Designing a minibinder against a Sel1 repeat family protein

Target, a Sel1 repeat family protein or one domain of it: MEREQFENSASQDLEQQLLNVLNFVTAPINSDAQLPEDNDPQAALKKGLYYLKEQAYPLAAKWFRMAAMSGNNKAQFYLGLLFVKGQGVPQSPFHAMAWLVLAQSQGMEAADAMIEQLKPHLSTKRIKDAHCYAATLYEQIHQLSFIKS

Starting binder, 79 residues: SEIDLDDIIDDIIFFVFFVKPLNDGGVVFFVSFLREIRNAKNPDTISYLLYRFFKRLRRYLNRWVRDSNFPDDDDDDDD

Co-folded model of the target and the binder:
Amino acid sequence: MEREQFENSASQDLEQQLLNVLNFVTAPINSDAQLPEDNDPQAALKKGLYYLKEQAYPLAAKWFRMAAMSGNNKAQFYLGLLFVKGQGVPQSPFHAMAWLVLAQSQGMEAADAMIEQLKPHLSTKRIKDAHCYAATLYEQIHQLSFIKS
Amino acid sequence: SEIDLDDIIDDIIFFVFFVKPLNDGGVVFFVSFLREIRNAKNPDTISYLLYRFFKRLRRYLNRWVRDSNFPDDDDDDDD
């Protein structure tokens, strides 16, 4: 019967990918076999994750920012969280709010609850300013492909 | 069956290293999750385990932000 073997094969594929993640998570610092070399936006996100694991927090923030400015809503969310913690960037509830609001506007549902938890740490004026900053970032992200060739 | 493994893997890596250090809990939760995935017999069980895993991580993160102490620096970002 191929039905059980098909399900076992699909489960083994998921397990193998998660075991690869376990190996990445538990690997010693300076494991370089997994670092992407290209500069596309998905490679930038992966580079950010690599440097986060290596505790190279400024580099992690740099690569997350590059992916975020390409429109990647996960990278926008991760960068927002780095600003909450002050990891690789100065701690800033204002900048965290701006990046989280941007991620939310682009469909990152995980940002909804985080924004609500962050609001008590900002004045009403600062929250409005953060929304304005998020709108500025949105404009920059979506105009980059049209303005320069 | 419609699980985007690349999205899930990125989130796992980020949350393990962001929320908890390797030796304090994140790896323990992830290893326990791997064992449950290994024992799962069908895609519906796997989907449920993934949902619960991420729900627990997101709850922890929200609680961490709620309980965080931020400096009073609202004036520092003005001109």

The site is a largely helical surface where nonpolar patches lie among lysines. The binder's first helix runs across target Val21, Leu49, Leu52, Tyr78 and Leu81, with aspartates reaching Lys46 and Lys74. Its second helix meets target Leu14, Leu18 and Leu22, and its third, with the following loop, lies against Val84, Met114 and Leu118.

All structures and effects on binding here come from computer prediction, not laboratory experiment. Each variant changes the template, the best binder so far, and is compared with it.

1. Q: Should we prioritize Asp7→Tyr + Phe14→Met when choosing binders to make?

A: No, predicted binding falls. In the template, Asp7 forms a salt bridge with target Lys74, and Phe14 sits among target Leu49, Leu52, Phe64, Tyr78 and Leu81. The variant, which cannot be placed confidently, gives up both a charge and a ring, so either could be responsible.

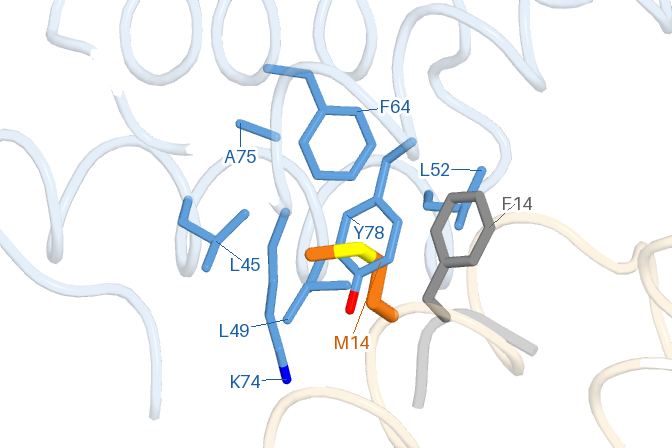
Phe14→Met overlaid on the template's pose near target Leu49, Leu52, Phe64 and Tyr78, with the old side chain gray, the new one orange and target residues blue. Dashes in these pictures mark polar contacts in a single prediction; only those that persist from model to model count as bonds in the text.

2. Q: Does Phe14→Leu alone strengthen binding?

A: No, modelled binding gets weaker, and the pose becomes uncertain. Leucine is still nonpolar, but smaller and not flat. The pocket lined by target Phe64 and Tyr78 probably needs the bulk and shape of a ring.

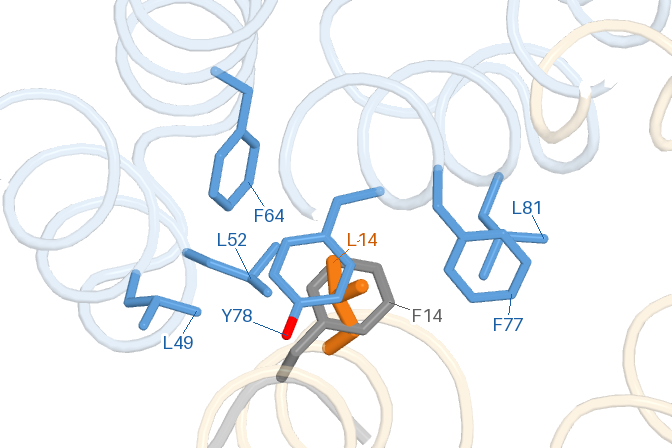
Phe14→Leu overlaid on the template's pose, beside target Leu49, Phe64, Tyr78 and Leu81.

3. Q: Say we engineer Ile9→Ala + Thr45→Glu into the binder. Gain, loss or no real change?

A: A predicted gain, and this becomes the template. Ala9 still touches target Gln17 but releases Val21, which binder Ile12 picks up. Binder Phe33 reaches target Leu18, while binder Leu34 leaves target Leu22. Position 45 has no steady contact before or after. The smaller alanine may let the helices settle differently, but neither change is tested alone.

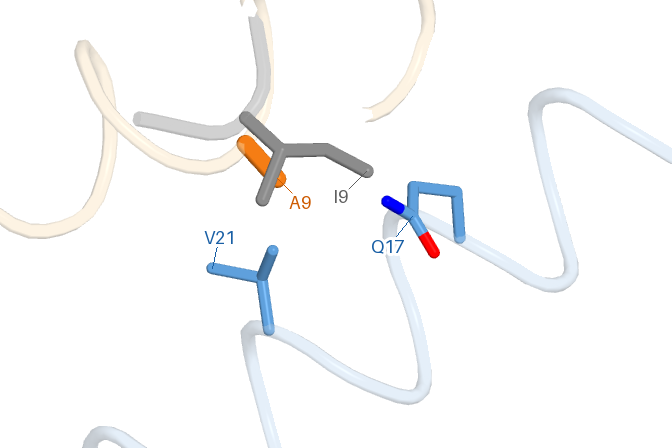
Ile9→Ala beside target Gln17 and Val21.

4. Q: Does binding survive Phe14→Ile + Phe70→Asn intact?

A: No, it is predicted to weaken greatly, with no reliable pose. Besides the pocket ring at 14, the binder loses the loop ring that rests on target Val84, Pro93, Leu118 and His121. Small, polar asparagine is an unlikely substitute there, though its share of the loss is unknown.

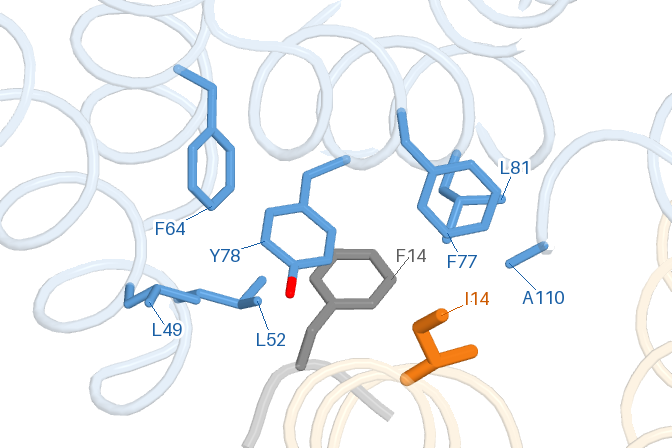
Phe14→Ile among target Leu49, Leu52, Phe64 and Tyr78.

5. Q: Does Ala40→Ser favour binding or disfavour it?

A: The prediction disfavours it, and the binder's placement becomes doubtful. Ala40 lies in a loop with no steady hold on the target, so the contacts do not explain this result.

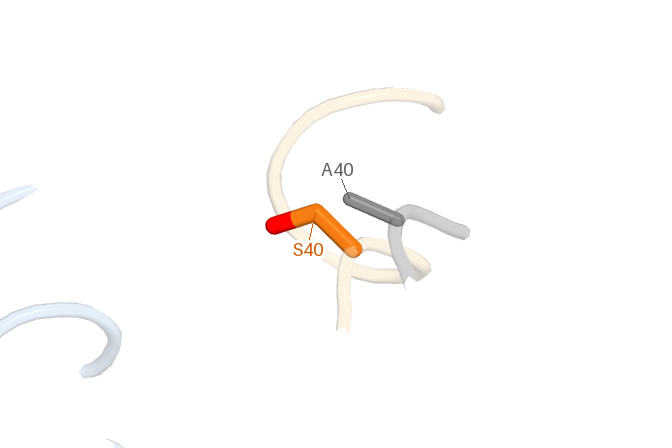
Ala40→Ser, with no target residue close enough to draw.

6. Q: Does Leu61→Gln deserve priority?

A: No, computed binding falls, and no dependable pose emerges. Leu61, on the binder's third helix, nestles against target Leu81 and Met114. Glutamine brings an amide to these greasy neighbours, where it probably finds no hydrogen bonds to replace those it makes with water.

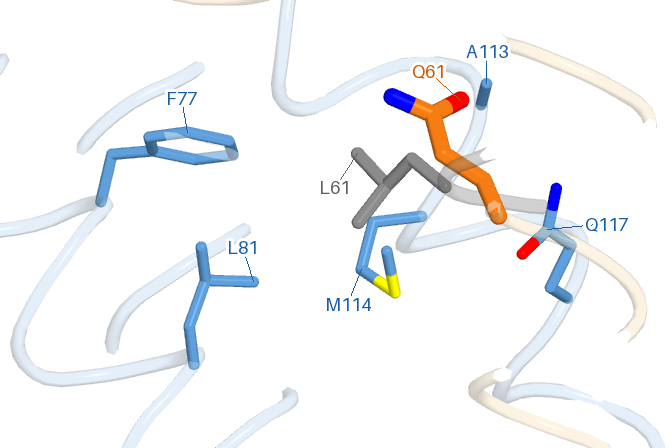
Leu61→Gln near target Phe77, Leu81 and Met114.

7. Q: Does Asp7→Gln tighten the binder's hold?

A: No, predicted binding weakens, and the pose is in doubt. Asp7 makes a salt bridge and a backbone hydrogen bond with target Lys74. Glutamine can hydrogen-bond but is neutral, like the tyrosine of variant 1, which suggests that the negative charge matters.

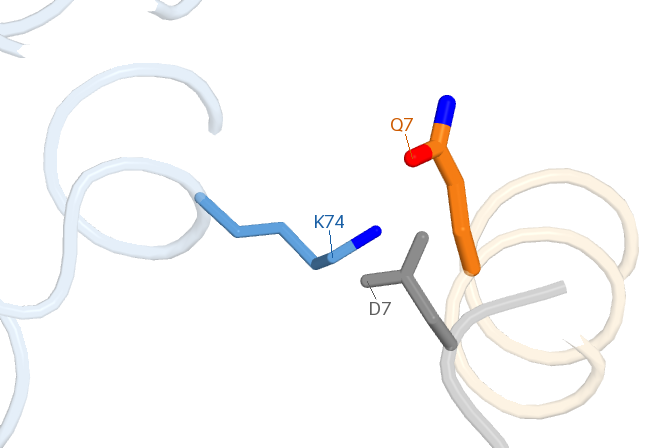
Asp7→Gln overlaid on the template's pose, beside target Lys74.

8. Q: Suppose we build in Asp11→Ser + Asp73→Asn. Gain, loss or no real change?

A: A large predicted loss, without a trustworthy pose. Asp11 pairs with target Lys74 and hydrogen-bonds to Tyr78, whereas Asp73 only grazes target His121, Leu122 and Arg126. Short, neutral Ser11 is the likelier cause, though the pairing prevents a firm verdict.

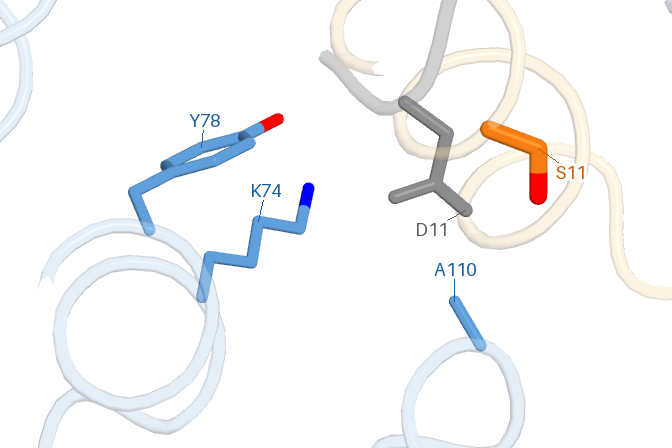
Asp11→Ser near target Lys74 and Tyr78.

9. Q: Does binding come through Lys20→Phe + Arg58→Lys intact?

A: Yes, it is modelled as about the same, and the template stays. Loop position 20 makes no steady target contact with either side chain. Lys58 drops the arginine's contact with target Ala110, which appears dispensable.

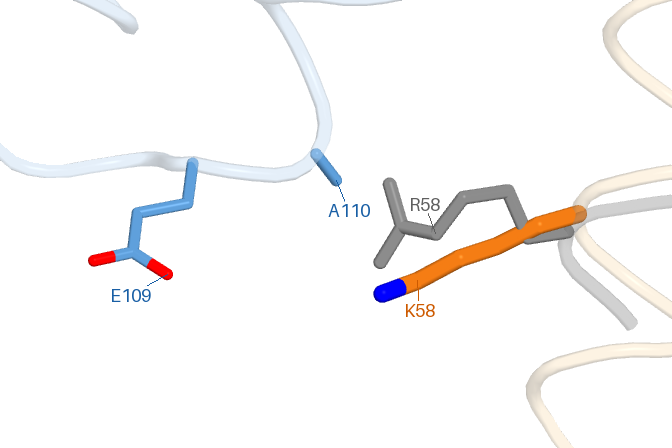
Arg58→Lys near target Glu109 and Ala110.

10. Q: Does Phe14→Thr + Phe17→Ile help binding or hinder it?

A: It hinders predicted binding severely, leaving the pose unresolved. Threonine is small and polar for the pocket that Phe14 fills. Phe17 covers target Phe24, Val25, Leu52 and Lys53, so its replacement could matter too, and this variant cannot separate the effects.

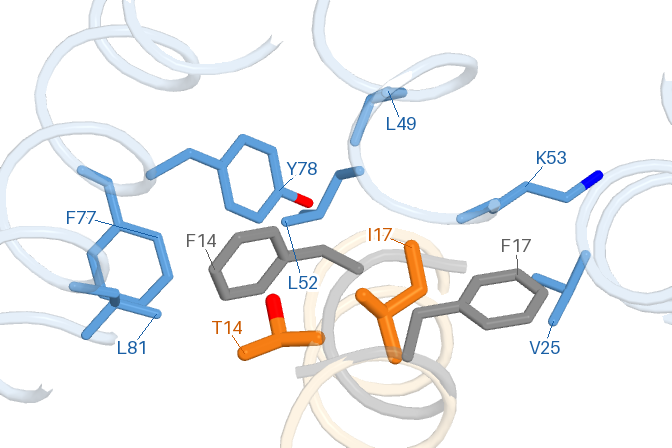
Phe14→Thr + Phe17→Ile near target Val25, Leu49, Leu52, Lys53 and Tyr78.

11. Q: Should Phe17→Ile + Val65→Ile go high on our list?

A: Yes, predicted binding rises, and both changes enter the template. Ile17 loses target Phe24 but keeps Val25, Leu52 and Lys53. Ile65 keeps target Met114 and Gln117 but loses Val84. Nearby, binder Ile13 gains target Val25 and binder Phe18 gains Leu52 and Gln87, suggesting that neighbours fill in for the ring. Neither change can claim the credit alone, but the tolerance of Ile17 points to Thr14 as the main problem in variant 10.

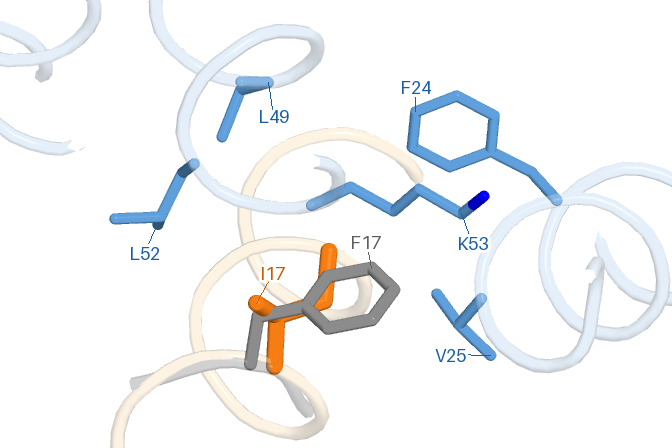
Phe17→Ile beside target Phe24, Val25, Leu52 and Lys53.

12. Q: Does Leu34→Ile make binding stronger?

A: Yes, much stronger in the prediction, and it is carried forward. Both isomers touch target Leu18 and Leu19. Elsewhere, binder Phe30 regains target Val21 and binder Asp77 meets target Lys125. Branching nearer the backbone may seat the second helix better, but the contacts hardly explain so large a gain.

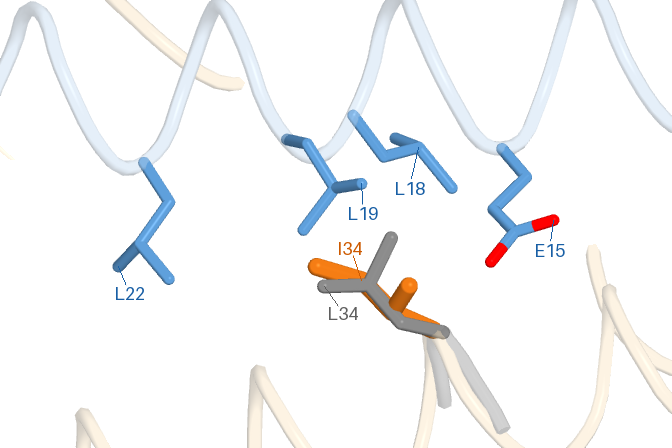
Leu34→Ile near target Glu15, Leu18, Leu19 and Leu22.

13. Q: Say we introduce Phe14→Ile + Leu22→Gln. Gain, loss or no real change?

A: A large computed loss. Ile14 retains only target Tyr78, abandoning Leu49, Leu52, Phe64, Leu81 and Leu82. Binder Asp10 switches its salt bridge from target Lys46 to Lys74, and binder Gln22 loses the leucine's faint contacts. An underfilled pocket is the likeliest reason, consistent with every other replacement of Phe14.

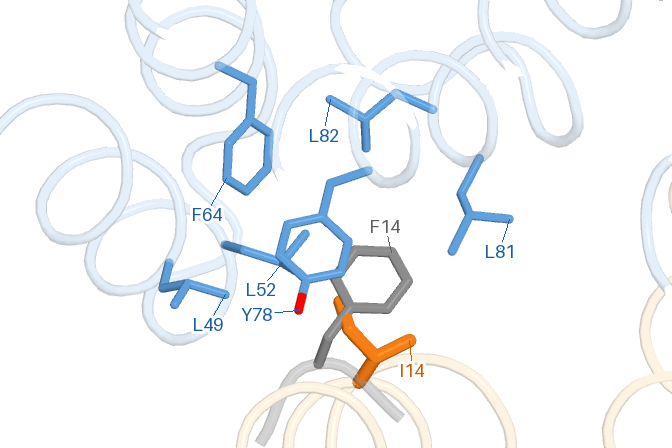
Phe14→Ile among target Leu49, Leu52, Phe64, Tyr78, Leu81 and Leu82.

14. Q: Does binding survive Asn69→Gly?

A: Yes, predicted binding is essentially intact, and the template stands. The binder's loop loses a backbone hydrogen bond to target Gln91, and its Asp77 leaves target Lys125, while its Ser68 packs against target Lys85. These peripheral contacts seem exchangeable.

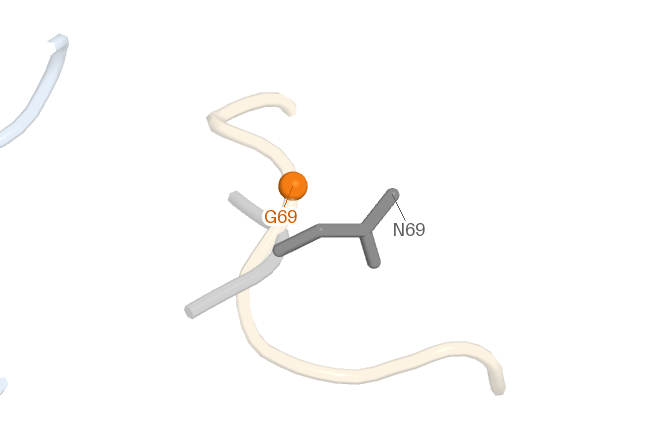
Asn69→Gly, with no target residue near enough to show.

15. Q: Does Glu2→Asp + Asn69→Gly favour binding or disfavour it?

A: Neither, the model suggests, so we keep the template. The contacts shift as with Gly69 alone. Position 2 stays acidic and has no steady target partner, so shortening it apparently adds nothing.

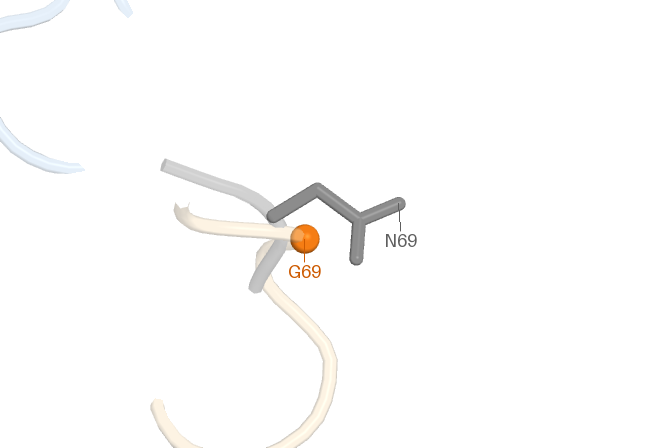
Asn69→Gly in the paired variant, with no target residue within drawing range.

16. Q: Should we prioritize Asp73→Gly + Asp74→Ser?

A: There is no particular reason to, since predicted binding is about unchanged. Gly73 gives up packing on target Leu122 and Ser123 and a hydrogen bond to the Ser123 backbone. Position 74 has no steady contact either way. This acidic stretch seems to contribute little, which supports suspecting Ser11 in variant 8.

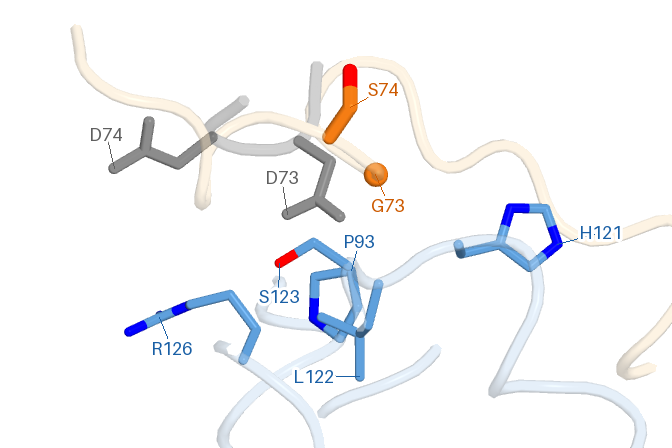
Asp73→Gly + Asp74→Ser near target His121, Leu122, Ser123 and Arg126.

The best design overall is variant 12, carrying Ile9→Ala + Phe17→Ile + Leu34→Ile + Thr45→Glu + Val65→Ile. It has a confidently modelled interface and is predicted to bind far better than the starting binder.

Final sequence: SEIDLDDIADDIIFFVIFVKPLNDGGVVFFVSFIREIRNAKNPDEISYLLYRFFKRLRRYLNRWIRDSNFPDDDDDDDD

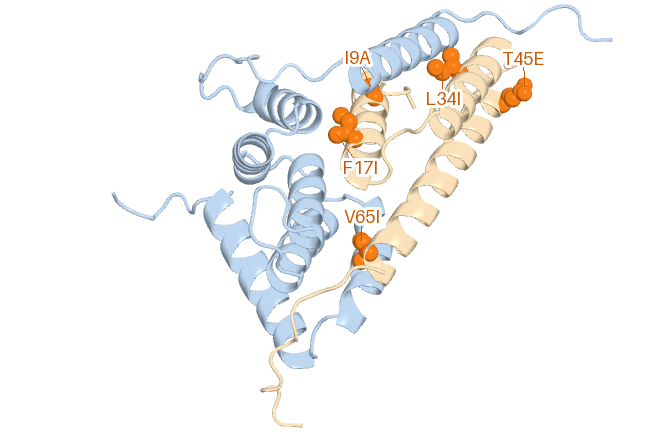
The final complex, with the target pale blue, the binder pale orange and side chains that differ from the start as orange spheres.

What does this target want? The predictions favour phenylalanine at binder position 14, filling the pocket around target Leu49, Phe64 and Tyr78. They favour aspartate at 7, and probably at 11, facing target Lys74. Binder position 34 does best with isoleucine against target Leu18 and Leu19, and 61 with a nonpolar side chain against target Leu81 and Met114. The binder's Ala9, Ile17, Glu45 and Ile65 are supported only in combination, and its Phe70 is prudent to keep.

The predictions argue against smaller, nonaromatic residues at binder position 14, neutralizing the partners of target Lys74, glutamine at 61 and, for unclear reasons, serine at 40. Binder positions 2, 20, 58, 69, 73 and 74 accept the changes in the unchanged-binding variants, but with no predicted benefit.